Biochemist: The target is a DUF4325 domain-containing protein from Gammaproteobacteria.

Target sequence: MNTIKVYDLTGRNAISMQKGDKIYQILIENIMEKQKTILDFKDVSLFASPFFNAAIGHLLKDITIDELLIYMEPTNLNDTGKELLNLVISNALSFYSEKENKSE

Starting nanobody, numbered sequentially: EVQLVESGGGVVQPGGSLRLSCVASRITIDDSATAWYRQTPGNQRDWLATIMKDDFKFYADSVKGRFTVSRDNAKNTVYLQMNSLRPEDTALYYCRDIEEGYWGQGTLVTVSS

Predicted structure:
Amino acid sequence: MNTIKVYDLTGRNAISMQKGDKIYQILIENIMEKQKTILDFKDVSLFASPFFNAAIGHLLKDITIDELLIYMEPTNLNDTGKELLNLVISNALSFYSEKENKSE
Amino acid sequence: EVQLVESGGGVVQPGGSLRLSCVASRITIDDSATAWYRQTPGNQRDWLATIMKDDFKFYADSVKGRFTVSRDNAKNTVYLQMNSLRPEDTALYYCRDIEEGYWGQGTLVTVSS
Repeated sequence: MNTIKVYDLTGRNAISMQKGDKIYQILIENIMEKQKTILDFKDVSLFASPFFNAAIGHLLKDITIDELLIYMEPTNLNDTGKELLNLVISNALSFYSEKENKSE
Repeated sequence: EVQLVESGGGVVQPGGSLRLSCVASRITIDDSATAWYRQTPGNQRDWLATIMKDDFKFYADSVKGRFTVSRDNAKNTVYLQMNSLRPEDTALYYCRDIEEGYWGQGTLVTVSS
């Protein structure tokens, strides 16, 4: 089990794809090693979809929702962050399921 | 070994409401994430909603705004409040402990006039 203080990587504003990519790389490596990651969002106050899409939504290209739920746990996420992450997960699930069907 | 028991299913008219319960044993629900799924004949189980240890909740698009997941730690129970039910919500509903991956036995919800 690993805990990542997101503030140390993003500062107060988790808004960019670049910073989301840093989180993604940590998550995918830990998932491949069957290690749970807790993302601690304490003191992170601003969020944007590019961050969450890059960090978490991108994982759903290669892993299932079940695997995401096992290996990634967000904590201390404020209300707007929770709403935005839920939207990103929902959109990613729809997007990657629709793309998979078209590729068949 | 973890045991999960769903209850609260039944027959309800379109537009109606039901509250499902998932009672857990051998785990404390505030130490684990619990998810709700449903299954119709011939299909895989579809994820619906999850409640995390810190009450972070998230939902599939198909139920967002209509279904609410919650828990009562004193009763070691997770709930699924289902409002504005539609015939397509007819299914066998399961709760699942995410950490250990155990499933309940399921509770049937039928929405029909």

The structures and binding changes we discuss are all predicted, not measured.

The binder's F56 in CDR2 packs against the target's P74, L77, K82 and L85, and its I98 in CDR3 against L69 and I70. Is it true that F to I at position 56, with I to V at 98, would leave binding unaffected?

Structural biologist: Yes, essentially unaffected in the prediction. The smaller residues lose L77, L85 and I70, while the binder's M52 gains P74, perhaps compensating. The starting design remains our reference.

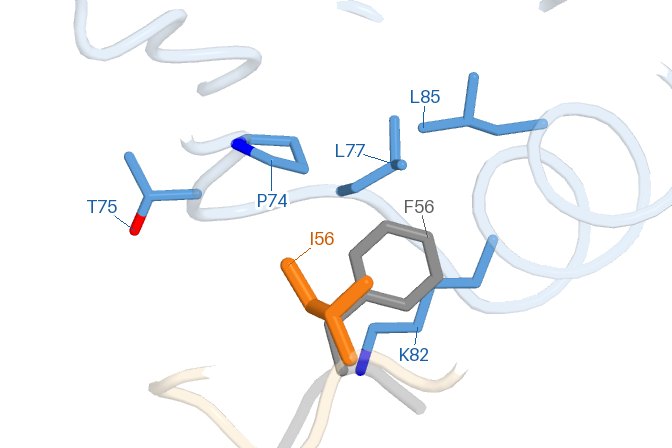
F to I at position 56 near P74, K82 and L85, with old side chains gray, new ones orange and target residues blue. Throughout, dashed lines are the polar contacts of just the one model drawn; the description keeps to bonds found in a majority of the models.

Biochemist: In CDR2, K53 forms a salt bridge with the target's E73 but lies near its like-charged K36. Y59's backbone hydrogen-bonds to the target's N86 and S90. With K to A at 53 and Y to I at 59, is binding tightened or loosened?

Structural biologist: Greatly loosened, by the look of the model, which finds no reliable placement. Alanine cannot pair with E73, but either change could be responsible.

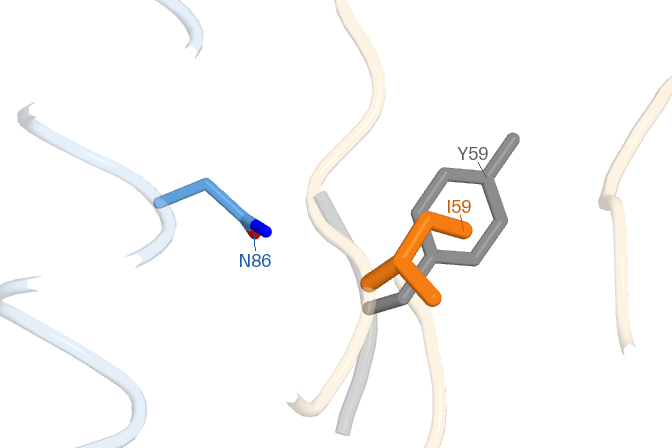
Y to I at 59, beside the target's N86.

Biochemist: D31 and A33 in CDR1 make no steady target contact. Weaker or stronger: the binder with D to E at 31 and A to V at 33?

Structural biologist: Stronger, as predicted, and this becomes the reference. Neither new residue touches the target consistently, so contacts don't explain the gain.

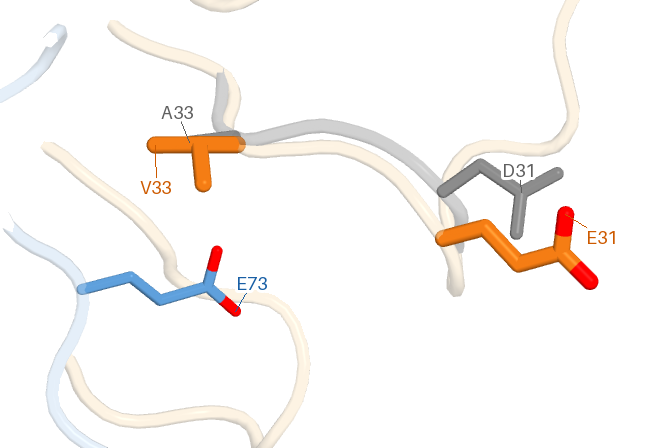
A to V at 33 and D to E at 31, with the target's E73.

Biochemist: K57 grazes the target's N86, F58 rests on L69, N86 and I89, and E99 in CDR3 pairs with K36. K to D at 57, F to I at 58 and E to D at 99: keep or toss?

Structural biologist: Either; predicted binding is about the same, so the reference stands. D57's backbone bonds to N86, I58 retains only I89, and D99 preserves the salt bridge. Gains and losses may cancel.

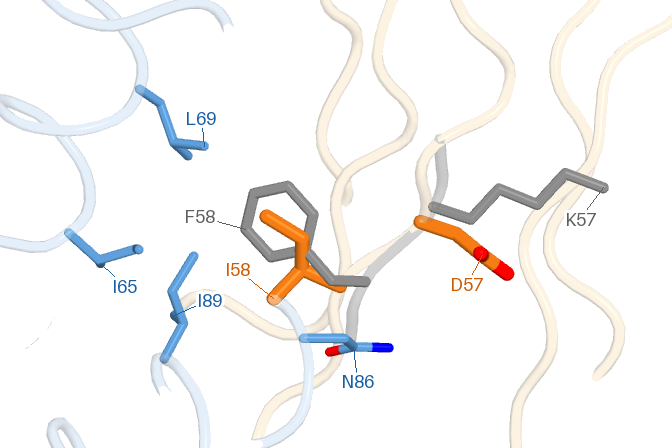
F to I at 58 and K to D at 57, near the target's L69, N86 and I89.

Biochemist: K53 pairs with the target's E73, F56 covers P74, K82 and L85, and I98 meets L69 and I70. How do K to D at 53, F to Y at 56 and I to Y at 98 change affinity?

Structural biologist: They probably lower it sharply; no dependable pose emerges. Aspartate might repel E73, and the tyrosines might crowd their sites.

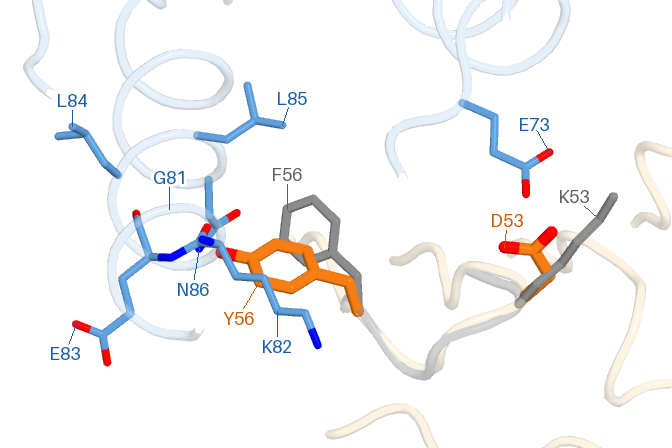
F to Y at 56 and K to D at 53, overlaid on the earlier pose near the target's E73, K82 and L85.

Biochemist: Next to K53 and its bridge to the target's E73, D54 brushes P74, T75, N76 and K82. Would you expect K to A at 53 and D to N at 54 to destabilise the complex?

Structural biologist: Yes, likely severely, and the model cannot settle on a pose. Both designs with A53 fare badly, which casts suspicion on it without isolating it.

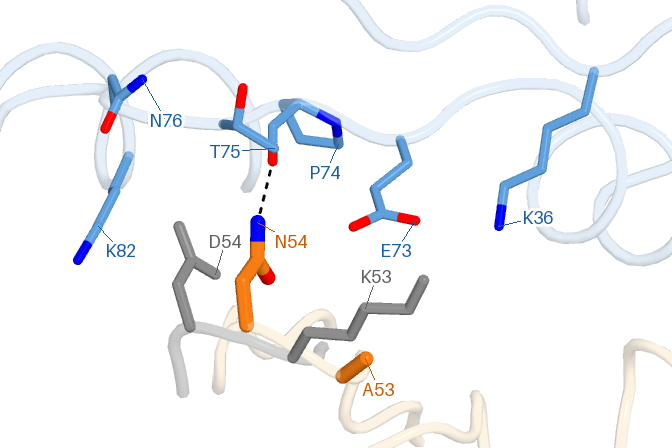
D to N at 54 and K to A at 53, near the target's E73, P74 and K82.

Biochemist: K53 meets the target's E73, F56 covers P74, K82 and L85, and Y59 now just skims N86. Would K to V at 53, F to I at 56 and Y to I at 59 leave binding unaffected?

Structural biologist: No, predicted binding drops. V53 touches E73 without a salt bridge, and I56 loses L85. I59's backbone bond to N86 and F58's new contact with L85 apparently don't compensate.

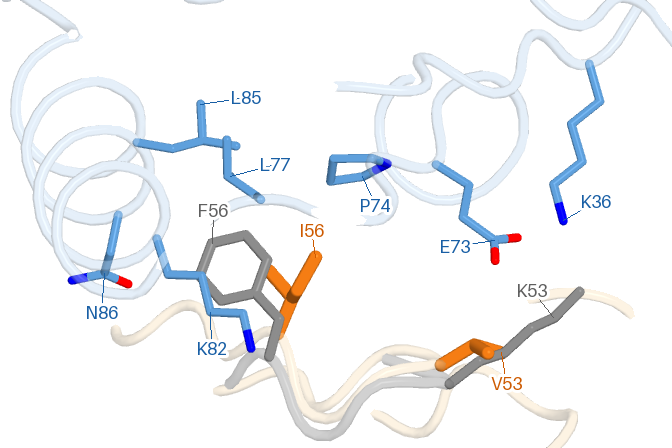
F to I at 56 and K to V at 53, near the target's E73, P74 and K82.

Biochemist: D30 in CDR1 has no steady contact, F56 covers the target's P74, K82 and L85, and K57 grazes N86. Do D to S at 30, F to W at 56 and K to E at 57 tighten or loosen binding?

Structural biologist: They tighten it in the model, and all three enter the reference. The contact partners stay the same. Tryptophan may cover its patch more fully, but the credit can't be assigned.

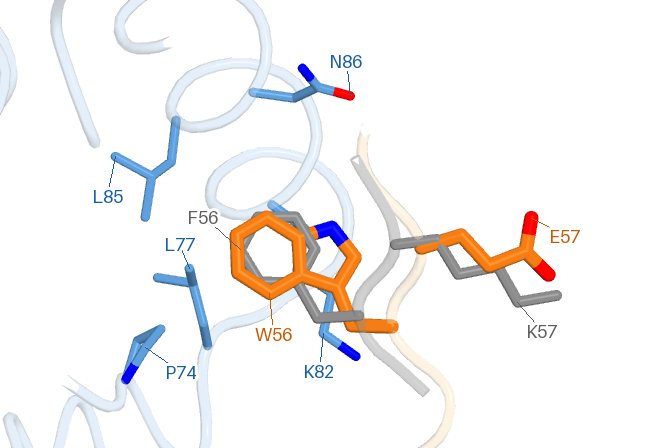
F to W at 56 and K to E at 57, near the target's P74, K82, L85 and N86.

Biochemist: D54 now forms a salt bridge with the target's K82, I98 meets L69 and I70, and E100 has no steady partner. Weaker or stronger with D to S at 54, I to L at 98 and E to N at 100?

Structural biologist: Much weaker, by prediction. The bridge goes, L98 loses I70, and Y59 loses its backbone bond to N86, though W56 gains L77. The losses may add up, with no clear culprit.

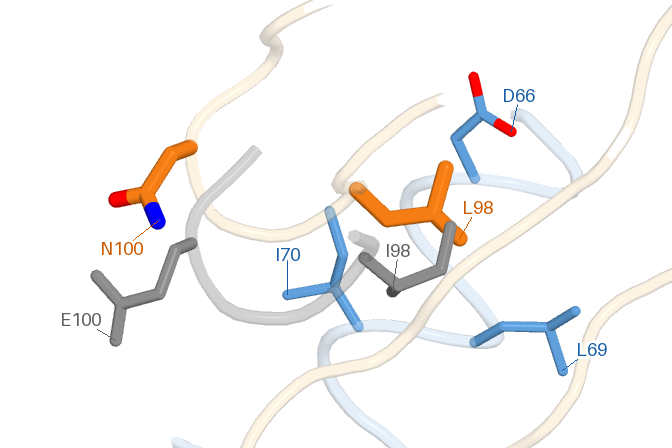
I to L at 98 and E to N at 100, with the target's D66, L69 and I70.

Biochemist: T50 in CDR2 grazes the target's L69, F58 rests on L69, N86 and I89, and I98 on L69 and I70. T to I at 50, F to W at 58 and I to T at 98: keep or toss?

Structural biologist: Toss; predicted binding is far worse, with no trustworthy pose. Added bulk around L69 could be the trouble, as could the more polar threonine at 98.

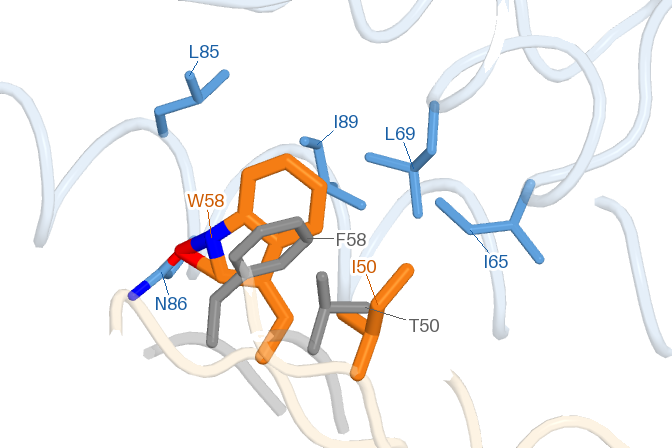
F to W at 58 and T to I at 50, near the target's L69, N86 and I89.

Biochemist: D54 pairs with the target's K82, and F58 rests on L69, N86 and I89. How do D to S at 54 and F to V at 58 change affinity?

Structural biologist: They probably raise it, giving a new reference. S54's backbone bonds to E73 and V58 keeps only I89, while M52 gains L69 and I98 gains D66. The smaller residues may let the binder reseat. The bridges from 53 and 54 and D61's bond to the target's S90 disappear, so they seem dispensable here.

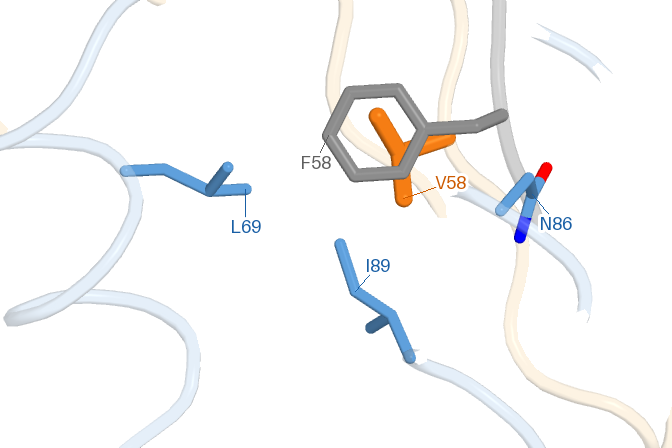
F to V at 58, near the target's L69, N86 and I89.

Biochemist: S54 bonds to the target's E73, and W56 covers P74, K82, L85 and I89. Would S to T at 54 and W to I at 56 destabilise the complex?

Structural biologist: Yes, greatly, in the prediction. T54 trades that bond for packing on T75, I56 loses L85 and I89, and M52 leaves L69 and E73 for P74. Isoleucine at 56 was tolerated once, so the threonine or the changed surroundings may matter.

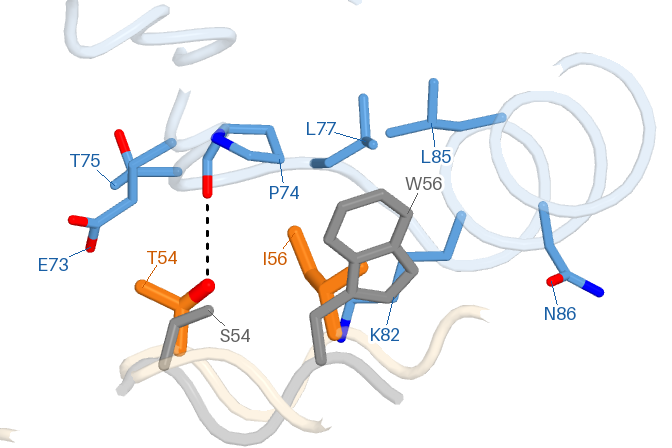
W to I at 56 and S to T at 54, near the target's E73, T75 and L85.

Biochemist: T50 now packs against the target's L69, and V58 against I89. Is binding unaffected by T to I at 50 and V to L at 58?

Structural biologist: No, it is predicted to fall steeply, with no convincing pose. Again, enlarging both positions may crowd the target's helices.

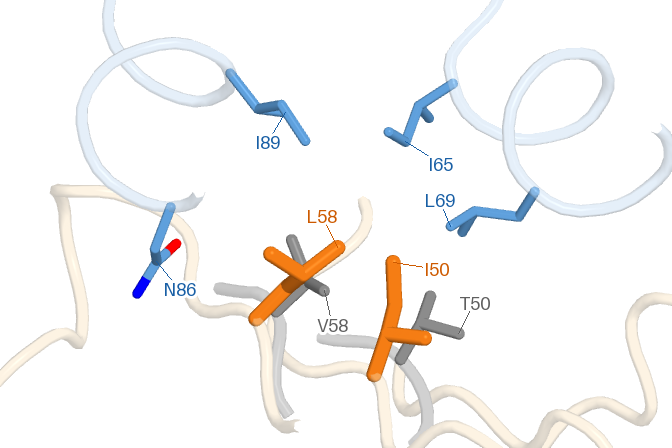
V to L at 58 and T to I at 50, near the target's L69 and I89.

Biochemist: E57 skims the target's N86, and V58 touches I89. With E to H at 57 and V to M at 58, tightened or loosened?

Structural biologist: Much loosened, the model suggests. H57 still skims N86, and M58 adds L69 and N86, so more contacts need not help. Methionine's flexibility or the lost negative charge may be costly.

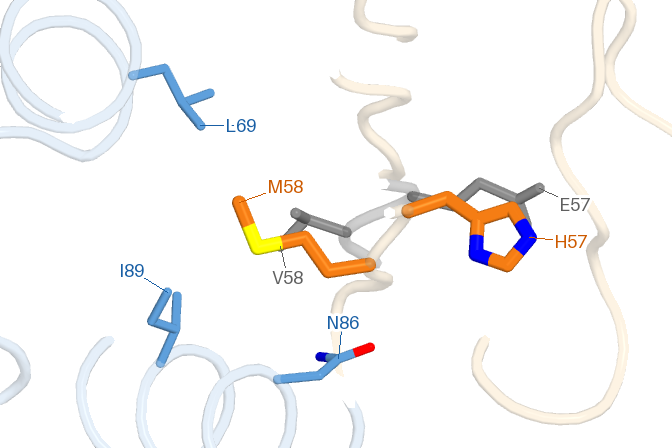
V to M at 58 and E to H at 57, near the target's L69, N86 and I89.

Biochemist: Y59's backbone bonds to the target's N86, and E99 now only brushes K36 and I70. Weaker or stronger with Y to F at 59 and E to L at 99?

Structural biologist: Predicted far weaker. F59 keeps its bond, but L99 has no steady contact and S54 loses its bond to E73. Removing the acid near K36 may contribute.

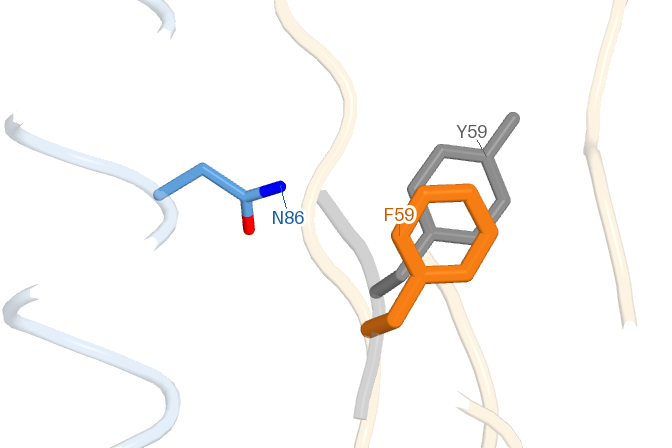
Y to F at 59, beside the target's N86.

Biochemist: V58 touches the target's I89, and I98 meets D66, L69 and I70. V to L at 58 and I to F at 98: keep or toss?

Structural biologist: Toss; computed binding worsens greatly. L58 adds N86, F98 keeps the same partners, and K53 and S54 gain hydrogen bonds, so contacts don't explain it.

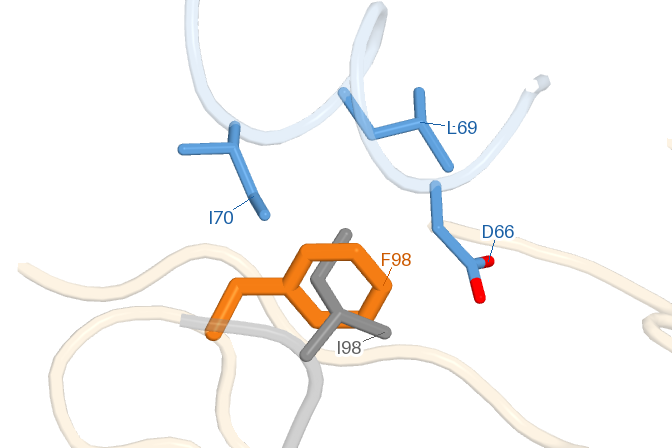
I to F at 98, near the target's D66, L69 and I70.

Biochemist: K53 now just sits near the target's like-charged K36. W56 covers P74, K82, L85 and I89, and I98 meets D66, L69 and I70. How do K to P at 53, W to F at 56 and I to L at 98 change affinity?

Structural biologist: They probably raise it greatly, and all are kept. P53 packs against E73, F56 swaps I89 for L77, and L98 keeps only L69. S54 gains a hydrogen bond to P74's backbone, and framework W47 reaches L69. Proline removes a repulsive charge, but so did alanine and valine, so stiffening the loop may be its advantage. None of the three is isolated.

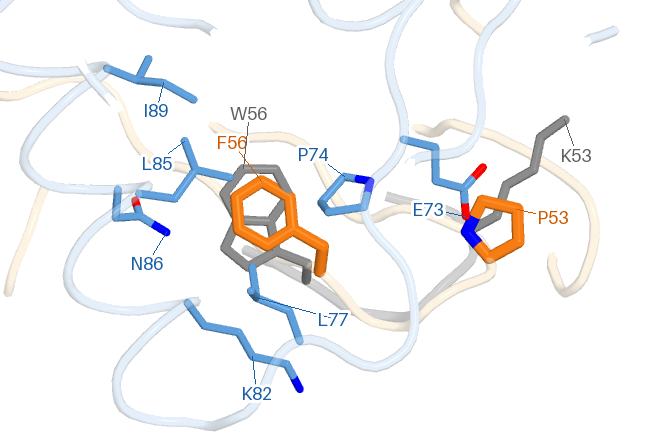
W to F at 56 and K to P at 53, near the target's E73, P74, L77 and L85.

Biochemist: Which design is best overall?

Structural biologist: That one, predicted to bind far better than the start: EVQLVESGGGVVQPGGSLRLSCVASRITISESVTAWYRQTPGNQRDWLATIMPSDFEVYADSVKGRFTVSRDNAKNTVYLQMNSLRPEDTALYYCRDLEEGYWGQGTLVTVSS

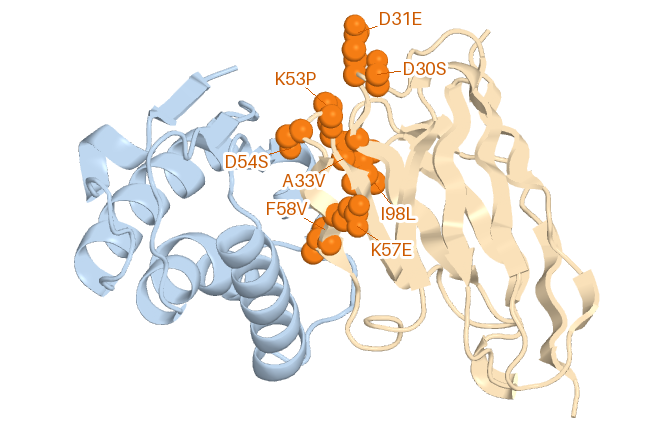
The final complex, target pale blue and binder pale orange, with side chains that differ from the start as orange spheres.

Biochemist: What does this target want from a binder?

Structural biologist: The predictions favor surrounding the target's L69 with W47, T50, M52, compact V58 and an aliphatic residue at 98. They favor an aromatic at 56 over the target's P74, K82 and L85, and proline then serine at 53 and 54 beside its E73. Polar contacts complete the interface: the binder's Y37 and R96 with D66, E99 with K36, D61 with S90, and the backbone at 57 and 59 with N86.

They disfavor isoleucine at 50, alanine, aspartate or valine at 53, leucine, methionine or tryptophan at 58, aromatics at 98 and losing the acid at 99. Every change came with others, so these preferences are inferences.